The target is a YhcH/YjgK/YiaL family protein from Marispirochaeta.

Target sequence: MVQDRLTNGEKYTFLGKNFADAFKFLASVKAEELEEGKITVNGDAVYALVQKYTTKDPSEGALETHKRYADIQVILKGRERIDYCYAEGMTVKTPYSEDRDVAFFEMKEASRLLLEAGDFAVFLPDDAHAPKLSAGAPSDVLKIVVKVAL

Starting minibinder sequence: GEEEEEEEIERLMARFMDLMEEAENSDDIPDRNFLFDQMENVLTKIKKYDPELERELLEEAEARGYVLDIGQ

Co-folded model of the target and the binder:
């Protein structure tokens, strides 16, 4: 997994063409113009989900993994904790769903990532992550999740 | 107040039902993934007001084969 500032996104275009398309799109984003919904960046290869929510207590979290897409999770407003661990030795909560490209696992002790406005994290298939968690007090968050086909 | 809470719960429930209907009518995987995420966010809000309603709505979505993460 990678965590960095969005202003450093060009460093990660070497990960592949779909990642380059994703970071080029992210460089063009203006938070004040975003509406919740899906944005097609490059057909099914790269798309973005614009989300607004209030963070939840970490006890309500679940670890998730994806197989077909990597996540680039970008915080545009607010503050969010994302728990991360390598996808090994986890207890299955919800088996993998082809339609959603997701499996859910019970929370376990993990690395606590703190993301603030302008931060991003990249999660690959072996990167189990529990997003939308409060880092202390609840925060209202504007997030883009770019799904990058692997 | 209690009246404002009931109005908010009704709005959230209506929103959840609209999202579920829209997901049922969509064949596009990225659109369905967005709709599922929105349903999760609405359930998280409902849980703060009425945990029993949240469980009922989750069960209804699961009965339709939807995979949602709502935590606990």
């Amino acid at each position: 997994m990678v965590q960095d500032r969005l202003t450093n996104g060009e460093k990660y275009t070497f990960l592949g063409k779909n990642f380059a398309d994703a970071f080029k799109f992210l460089a063009s984003v203006k938070a004040e113009e975003l509406e919740e919904g899906k944005i097609t960046v490059n057909g099914d290869a790269v798309y973005a989900l614009v989300q607004k929510y209030t963070t939840k207590d970490p006890s309500e979290g679940a670890l998730e993994t994806h197989k077909r897409y990597a996540d680039i999770q970008v915080i545009l407003k607010g503050r969010e904790r994302i728990d991360y661990c390598y996808a090994e030795g986890m207890t299955v909560k919800t088996p993998y769903s082809e339609d959603r490209d997701v499996a859910f696992f019970e929370m376990k002790e993990a690395s606590r990532l703190l993301l603030e406005a302008g931060d991003f994290a990249v999660f690959l298939p072996d990167d189990a992550h529990a997003p939308k968690l409060s880092a202390g007090a609840p925060s209202d968050v504007l997030k883009i999740v770019v799904k990058v086909a692997l | 107040g209690e009246e404002e809470e009931e109005e908010e719960i009704e709005r959230l429930m209506a929103r959840f039902m609209d999202l579920m209907e829209e997901a049922e009518n969509s064949d596009d995987i990225p659109d369905r993934n967005f709709l599922f995420d929105q349903m999760e966010n609405v359930l998280t809000k409902i849980k703060k007001y009425d945990p029993e309603l949240e469980r009922e709505l989750l069960e209804e979505a699961e009965a339709r084969g939807y995979v949602l993460d709502i935590g606990q």

Nothing here is measured in a lab: every structure and outcome is a computed prediction.

## Mutant 1

What do F34L in helix 2 and G71R in the binder's tail do to the starting design?

They are expected to hurt, so the starting design remains the baseline. Binder Phe34 rests against target Glu36, Gly37 and Leu49, a patch that leucine may cover less well. The mutant cannot be placed reliably, however, and the bulky arginine could also be responsible.

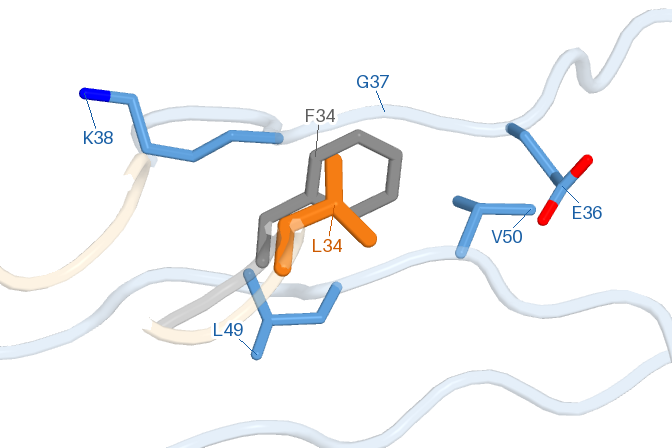
F34L beside target Glu36, Gly37 and Leu49, with the old side chain gray, the new one orange and target residues blue. Here and below, any dashes link polar atoms that lie close in one sampled model; some don't hold up in repeat predictions, and the text doesn't count them.

## Mutant 2

How does the binder fare with F36R and D37A, both in helix 2?

This pair is expected to hurt, and its binding position is uncertain. Binder Asp37 hydrogen-bonds to target Gln51 and pairs with target Lys132, which alanine cannot do. Binder Phe36 lies against target Arg100, where another arginine may be repelled.

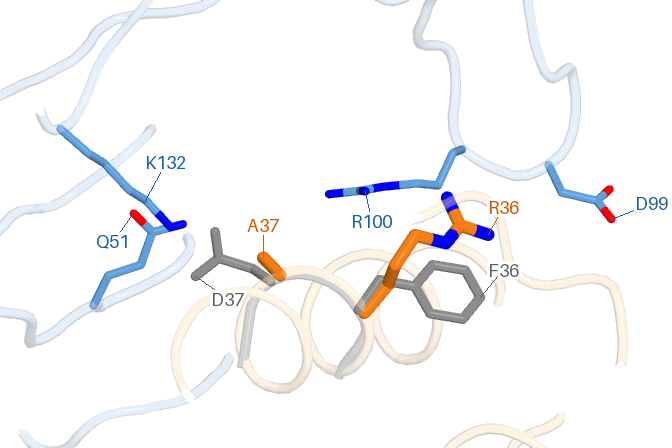
D37A and F36R, overlaid on the baseline pose, near target Gln51, Arg100 and Lys132.

## Mutant 3

What follows from F36Y and K48R in helix 2, with Q72N at the tail's end?

Together they are expected to help, and all three enter the baseline. Binder Tyr36 keeps a ring against target Arg100 and adds a hydrogen bond to target Asp99. Binder Arg48 bonds to the backbone of target Thr55, while Asn72 only grazes the surface. Elsewhere, binder Asp69 gains packing with target Ala62 and a salt bridge to target Lys93. The added polar contacts plausibly explain the gain, though no mutation is isolated.

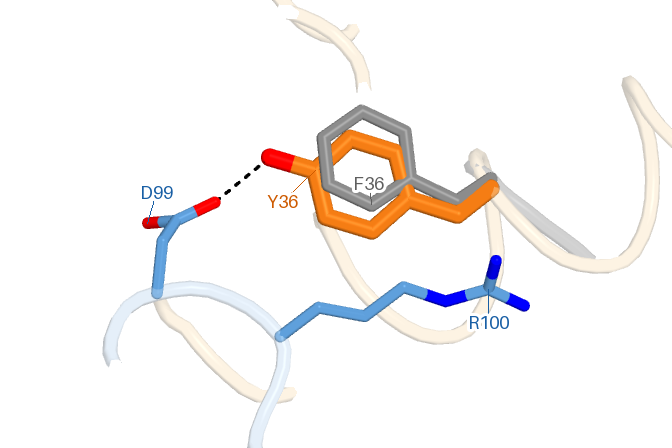
F36Y beside target Asp99 and Arg100.

## Mutant 4

What happens with D31E and R32S in helix 2, plus L68M in the tail?

The combination is expected to hurt badly, and no dependable complex emerges. In the baseline, binder Asp31 and Arg32 form salt bridges with target Lys38 and Asp99, respectively. Glutamate keeps its charge but serine has none, so losing the second bridge is one possible cause.

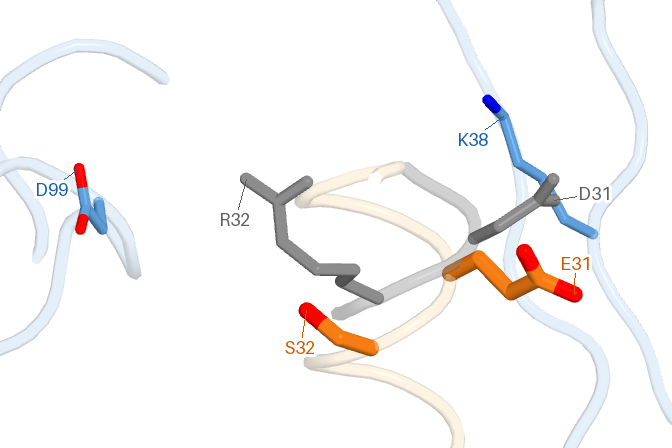
D31E and R32S with target Lys38 and Asp99.

## Mutant 5

How do N41Y in helix 2 and V67E in the tail affect the design?

They are expected to hurt greatly, leaving the binder's placement unclear. Binder Asn41 hydrogen-bonds to target Lys132, where tyrosine may be too large. Binder Val67 nestles against target Ser97 and Phe104, and a charged glutamate probably suits that aromatic surface poorly.

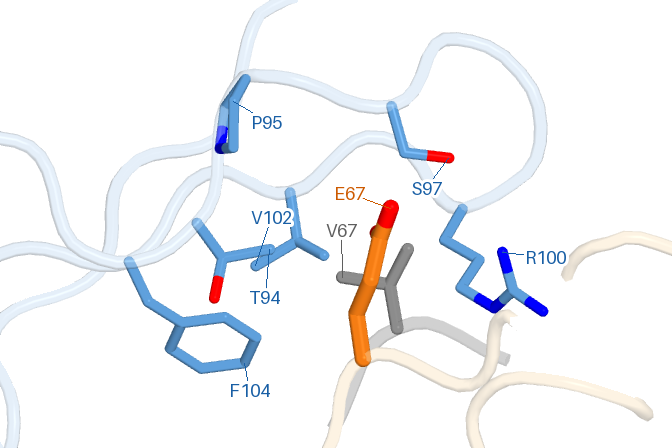
V67E near target Ser97, Arg100 and Phe104.

## Mutant 6

What if helix 2 takes F34K and Y36R?

The mutations are expected to hurt severely. There is no trustworthy bound structure, but both replace a packing ring with a flexible positive side chain. Binder position 34 may lose its fit against target Glu36 and Gly37, while position 36 again brings like charge toward target Arg100.

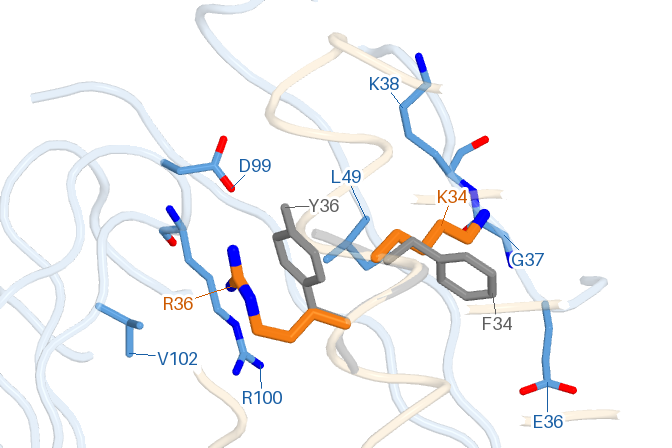
F34K and Y36R, overlaid on the baseline pose, near target Glu36, Gly37, Asp99 and Arg100.

## Mutant 7

What is the effect of E21H in helix 1 with D37E in helix 2?

They are expected to help greatly, and both join the baseline. Binder Glu37 keeps the packing with target Gln51 and the salt bridge to target Lys132, and now also reaches target Arg100. It gives up its hydrogen bond to Gln51, but binder Asn41 forms one instead. Binder position 21 has no lasting target contact before or after, so the longer acid is the likelier cause, although it is not tested alone.

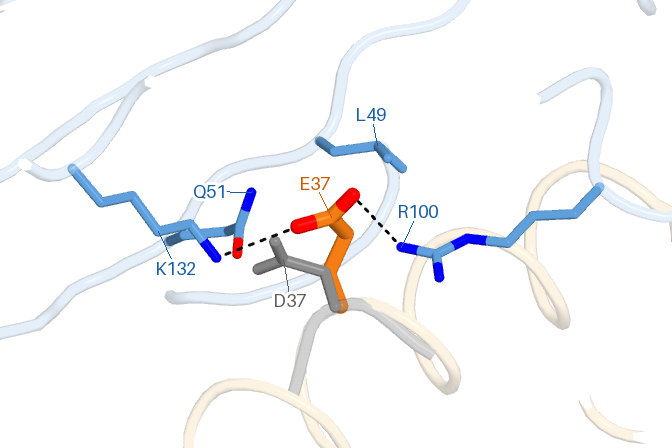
D37E among target Gln51, Arg100 and Lys132.

## Mutant 8

How do N33H and F34W in helix 2 combine with D69N in the tail?

The trio is expected to hurt. Binder His33 keeps the hydrogen bond to target Tyr47 and adds contacts with target Asp99 and Arg100, while binder Trp34 extends onto target Lys38. However, binder Asn69 loses target Ala62 and Lys93, and the backbone of binder Ile70 releases target Lys56. The added contacts apparently fail to compensate.

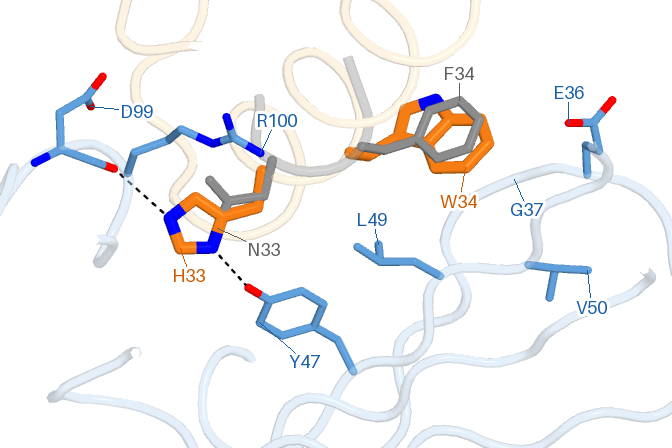
F34W and N33H near target Glu36, Tyr47, Leu49 and Arg100.

## Mutant 9

What comes of E37Q and R48E in helix 2, with L68P in the tail?

These are expected to hurt badly, with no reliable placement. Neutral glutamine cannot keep the salt bridges from binder Glu37 to target Arg100 and Lys132. The other two positions only brush the target, but charge reversal or a proline-constrained backbone could add to the cost.

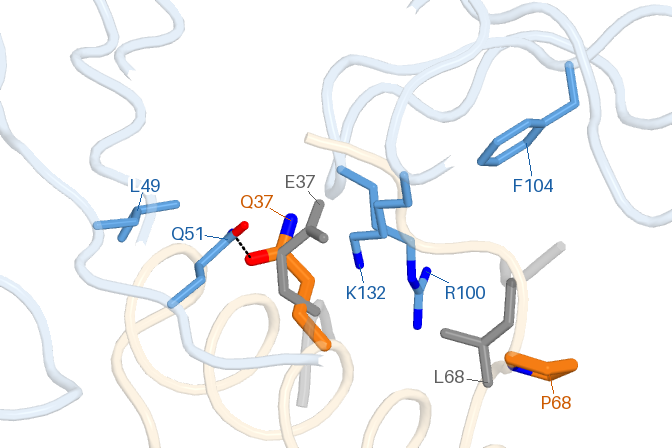
E37Q and L68P with target Gln51, Arg100, Phe104 and Lys132.

## Mutant 10

What if the tail carries D69N and G71A?

This is expected to hurt a great deal, and the bound arrangement is unresolved. Asparagine removes the charge that pairs binder Asp69 with target Lys93. Binder Gly71 skims target Glu60, Gly61 and Ala62, where alanine might crowd the surface or restrict the tail's shape.

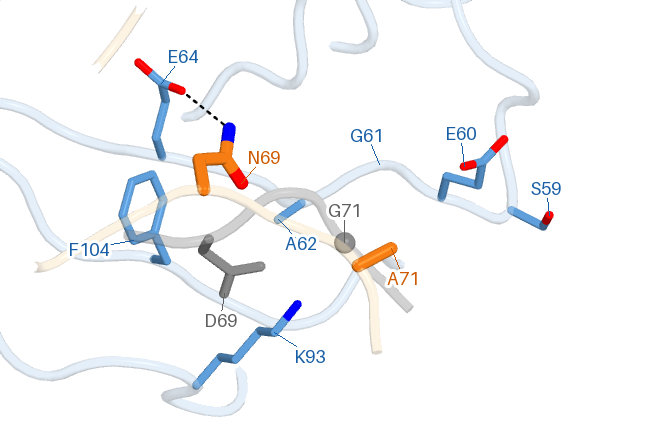
D69N and G71A near target Glu60, Ala62, Lys93 and Phe104.

## Mutant 11

How does the design respond to F34W and R48Y in helix 2?

The pair is expected to hurt strongly. Binder Trp34 retains the phenylalanine's partners and adds target Lys38, while binder Tyr48 loses only a light touch on target Thr54 and Thr55. These contacts do not explain so large a decline.

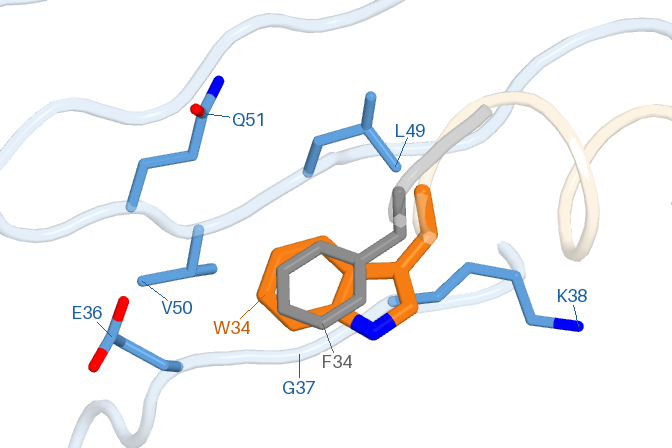
F34W beside target Glu36, Gly37, Lys38 and Leu49.

## Mutant 12

What do the neighbouring tail mutations L68W and D69L do?

They are expected to hurt severely, and the complex cannot be modelled with confidence. Leucine at binder position 69 cannot form the salt bridge to target Lys93. Binder Leu68 lies at the fringe of target Arg100 and Phe104, where tryptophan may be hard to accommodate.

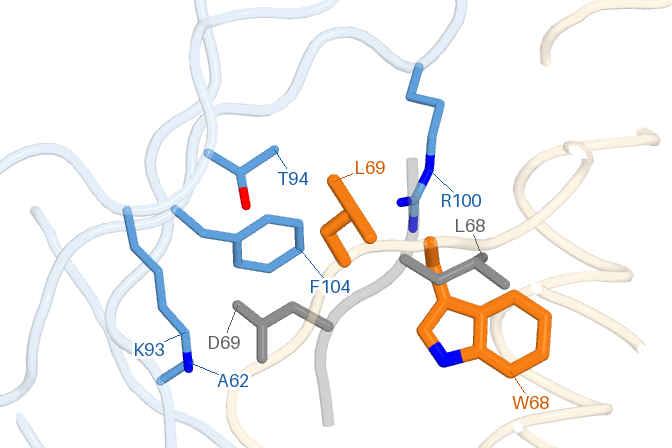
D69L and L68W near target Lys93, Arg100 and Phe104.

## Mutant 13

What happens when F34L and T44S shrink two side chains in helix 2?

The change is expected to hurt greatly. Binder Leu34 trades target Glu36 for Lys38, and binder Ser44 hardly reaches target Lys56, which threonine packs against. Binder Asn41 also loses its bond to target Gln51, and binder Asp69 leaves target Ala62. The smaller residues seem to loosen the wider fit.

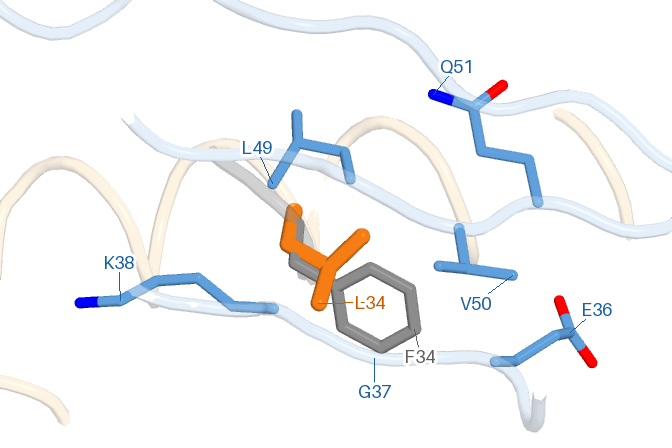
F34L with target Glu36, Gly37, Lys38 and Leu49.

## Mutant 14

How do R32Q in helix 2 and I70Y in the tail fare?

They are expected to hurt badly, with no clear binding position. Glutamine lacks the charge that links binder Arg32 to target Asp99. Binder Ile70 bonds to target Lys56 through its backbone, which tyrosine could preserve in principle, though its bulk may displace the tail.

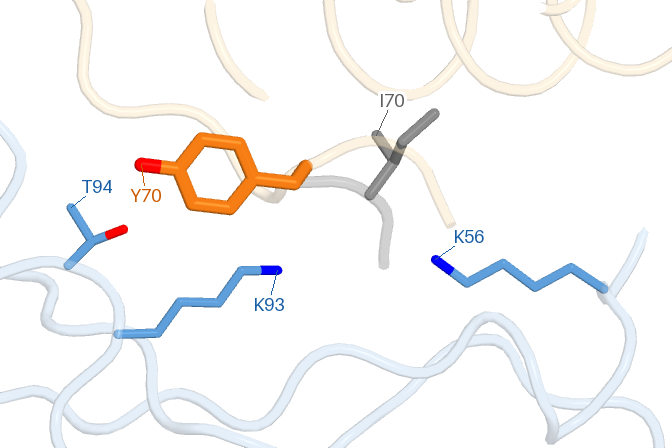
I70Y, overlaid on the baseline pose, near target Lys56, Lys93 and Thr94.

## Mutant 15

What results from R48L in helix 2 and D69F in the tail?

These mutations are expected to hurt strongly. Binder Leu48 gains packing against target Thr54 and Pro138, but binder Phe69 holds no steady contact. Binder Asp28 and Pro30 also lose target Lys38, while binder Ile29 and Asn33 gain target Asp99. This suggests a shifted helix whose new contacts do not repay the lost salt bridges.

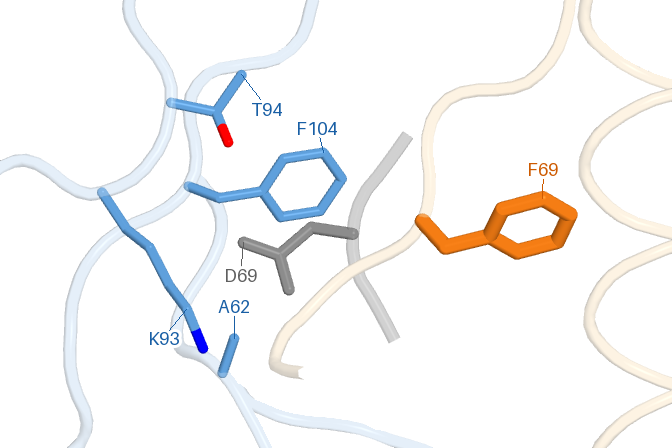
D69F near target Ala62, Lys93 and Phe104.

## Mutant 16

What about G1S at the binder's start and D31Q in helix 2?

They are expected to help, and the baseline takes both. Binder position 1 has no stable target contact either way. Binder Gln31 gives up the salt bridge to target Lys38, while binder Gln38 gains a hydrogen bond to target Glu36. Binder Asp28 already pairs with Lys38, so a second acid may be unnecessary, but the contacts only partly explain the gain.

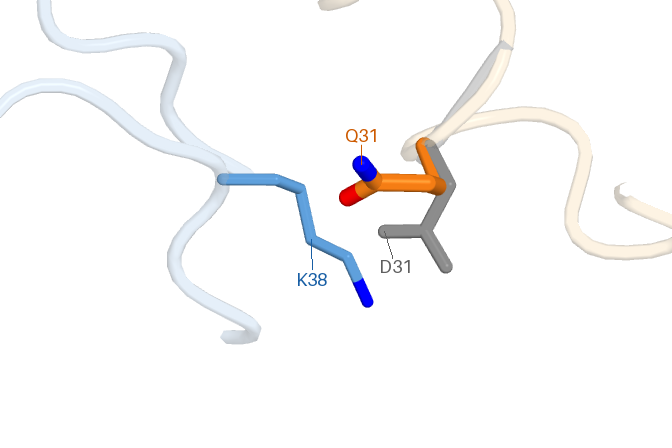
D31Q beside target Lys38.

## Mutant 17

How does I29R in helix 2 work with D69N in the tail?

The pair is expected to make little difference, so the baseline stays. Binder Arg29 gains a salt bridge and a hydrogen bond to target Asp99, but approaches the like charge of target Arg68. Binder Asn69 loses target Ala62 and Lys93, while binder Ile70 switches from target Lys56 to Lys93. Gains and losses may cancel.

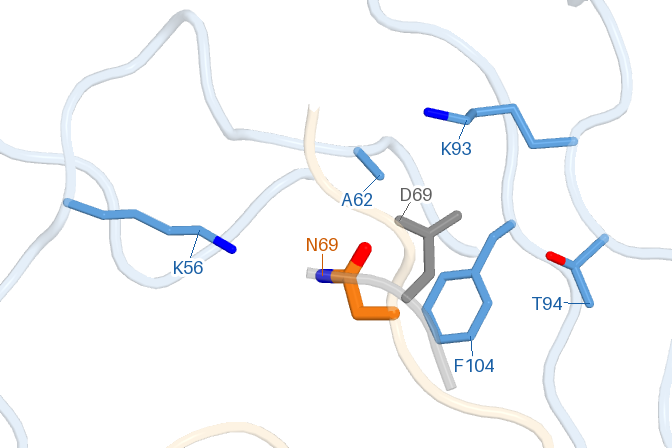
D69N with target Lys56, Ala62, Lys93 and Phe104.

## Mutant 18

What if D69N instead accompanies F34W in helix 2?

This pairing is expected to hurt. The tail rearranges as in mutant 17, and binder Trp34 adds a hydrogen bond to the backbone of target Val50, but binder Gln38 loses its bond to target Glu36. The comparison suggests that tryptophan is a liability, that I29R offsets D69N, or both.

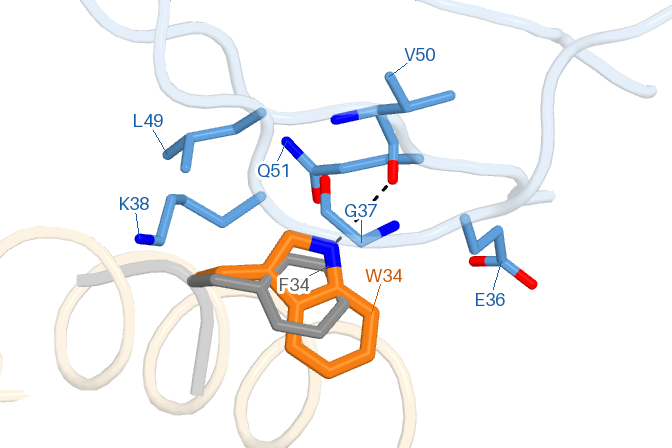
F34W beside target Glu36, Gly37, Leu49 and Val50.

## What this target wants

The best design is mutant 16, carrying G1S, E21H, D31Q, F36Y, D37E, K48R and Q72N. It is predicted to be far better than the start, with a confidently modelled interface.

Final sequence: SEEEEEEEIERLMARFMDLMHEAENSDDIPQRNFLYEQMENVLTKIKRYDPELERELLEEAEARGYVLDIGN

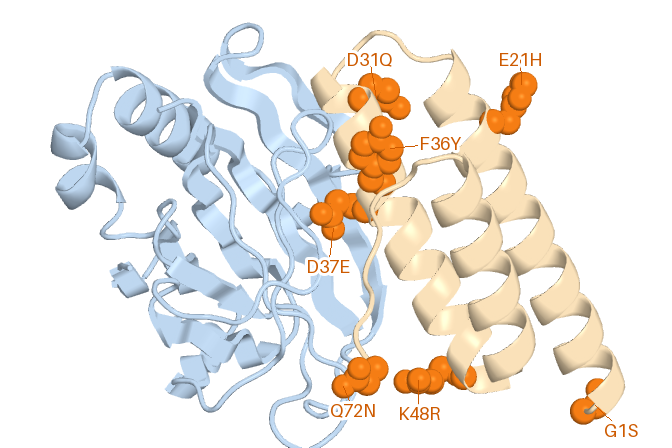
The whole final complex, with the target pale blue, the binder pale orange and side chains that differ from the start as orange spheres.

The predictions favor a helix that combines aromatic packing with well-placed charges. Binder Phe34 covers target Glu36, Gly37 and Leu49, and binder Tyr36 offers a ring to target Arg100 and a hydrogen bond to target Asp99. A long acid at binder position 37 spans target Arg100 and Lys132, beside a compact Asn41 that bonds to target Gln51 and Lys132. Around them, binder Asp28, Arg32 and Glu40 pair with target Lys38, Asp99 and Arg100, respectively, and binder Lys47 and Arg48 meet target Glu60.

In the binder's tail, they favor a small hydrophobic Val67 against target Phe104, an acidic Asp69 facing target Lys93, and an Ile70 backbone within reach of target Lys56.

They disfavor every mutant that replaces binder Phe34, puts arginine at 36, removes the charge at 32 or 37, or makes 69 hydrophobic. Because mutations always come in groups, these are patterns rather than isolated effects, and extra contacts alone do not ensure better predicted binding.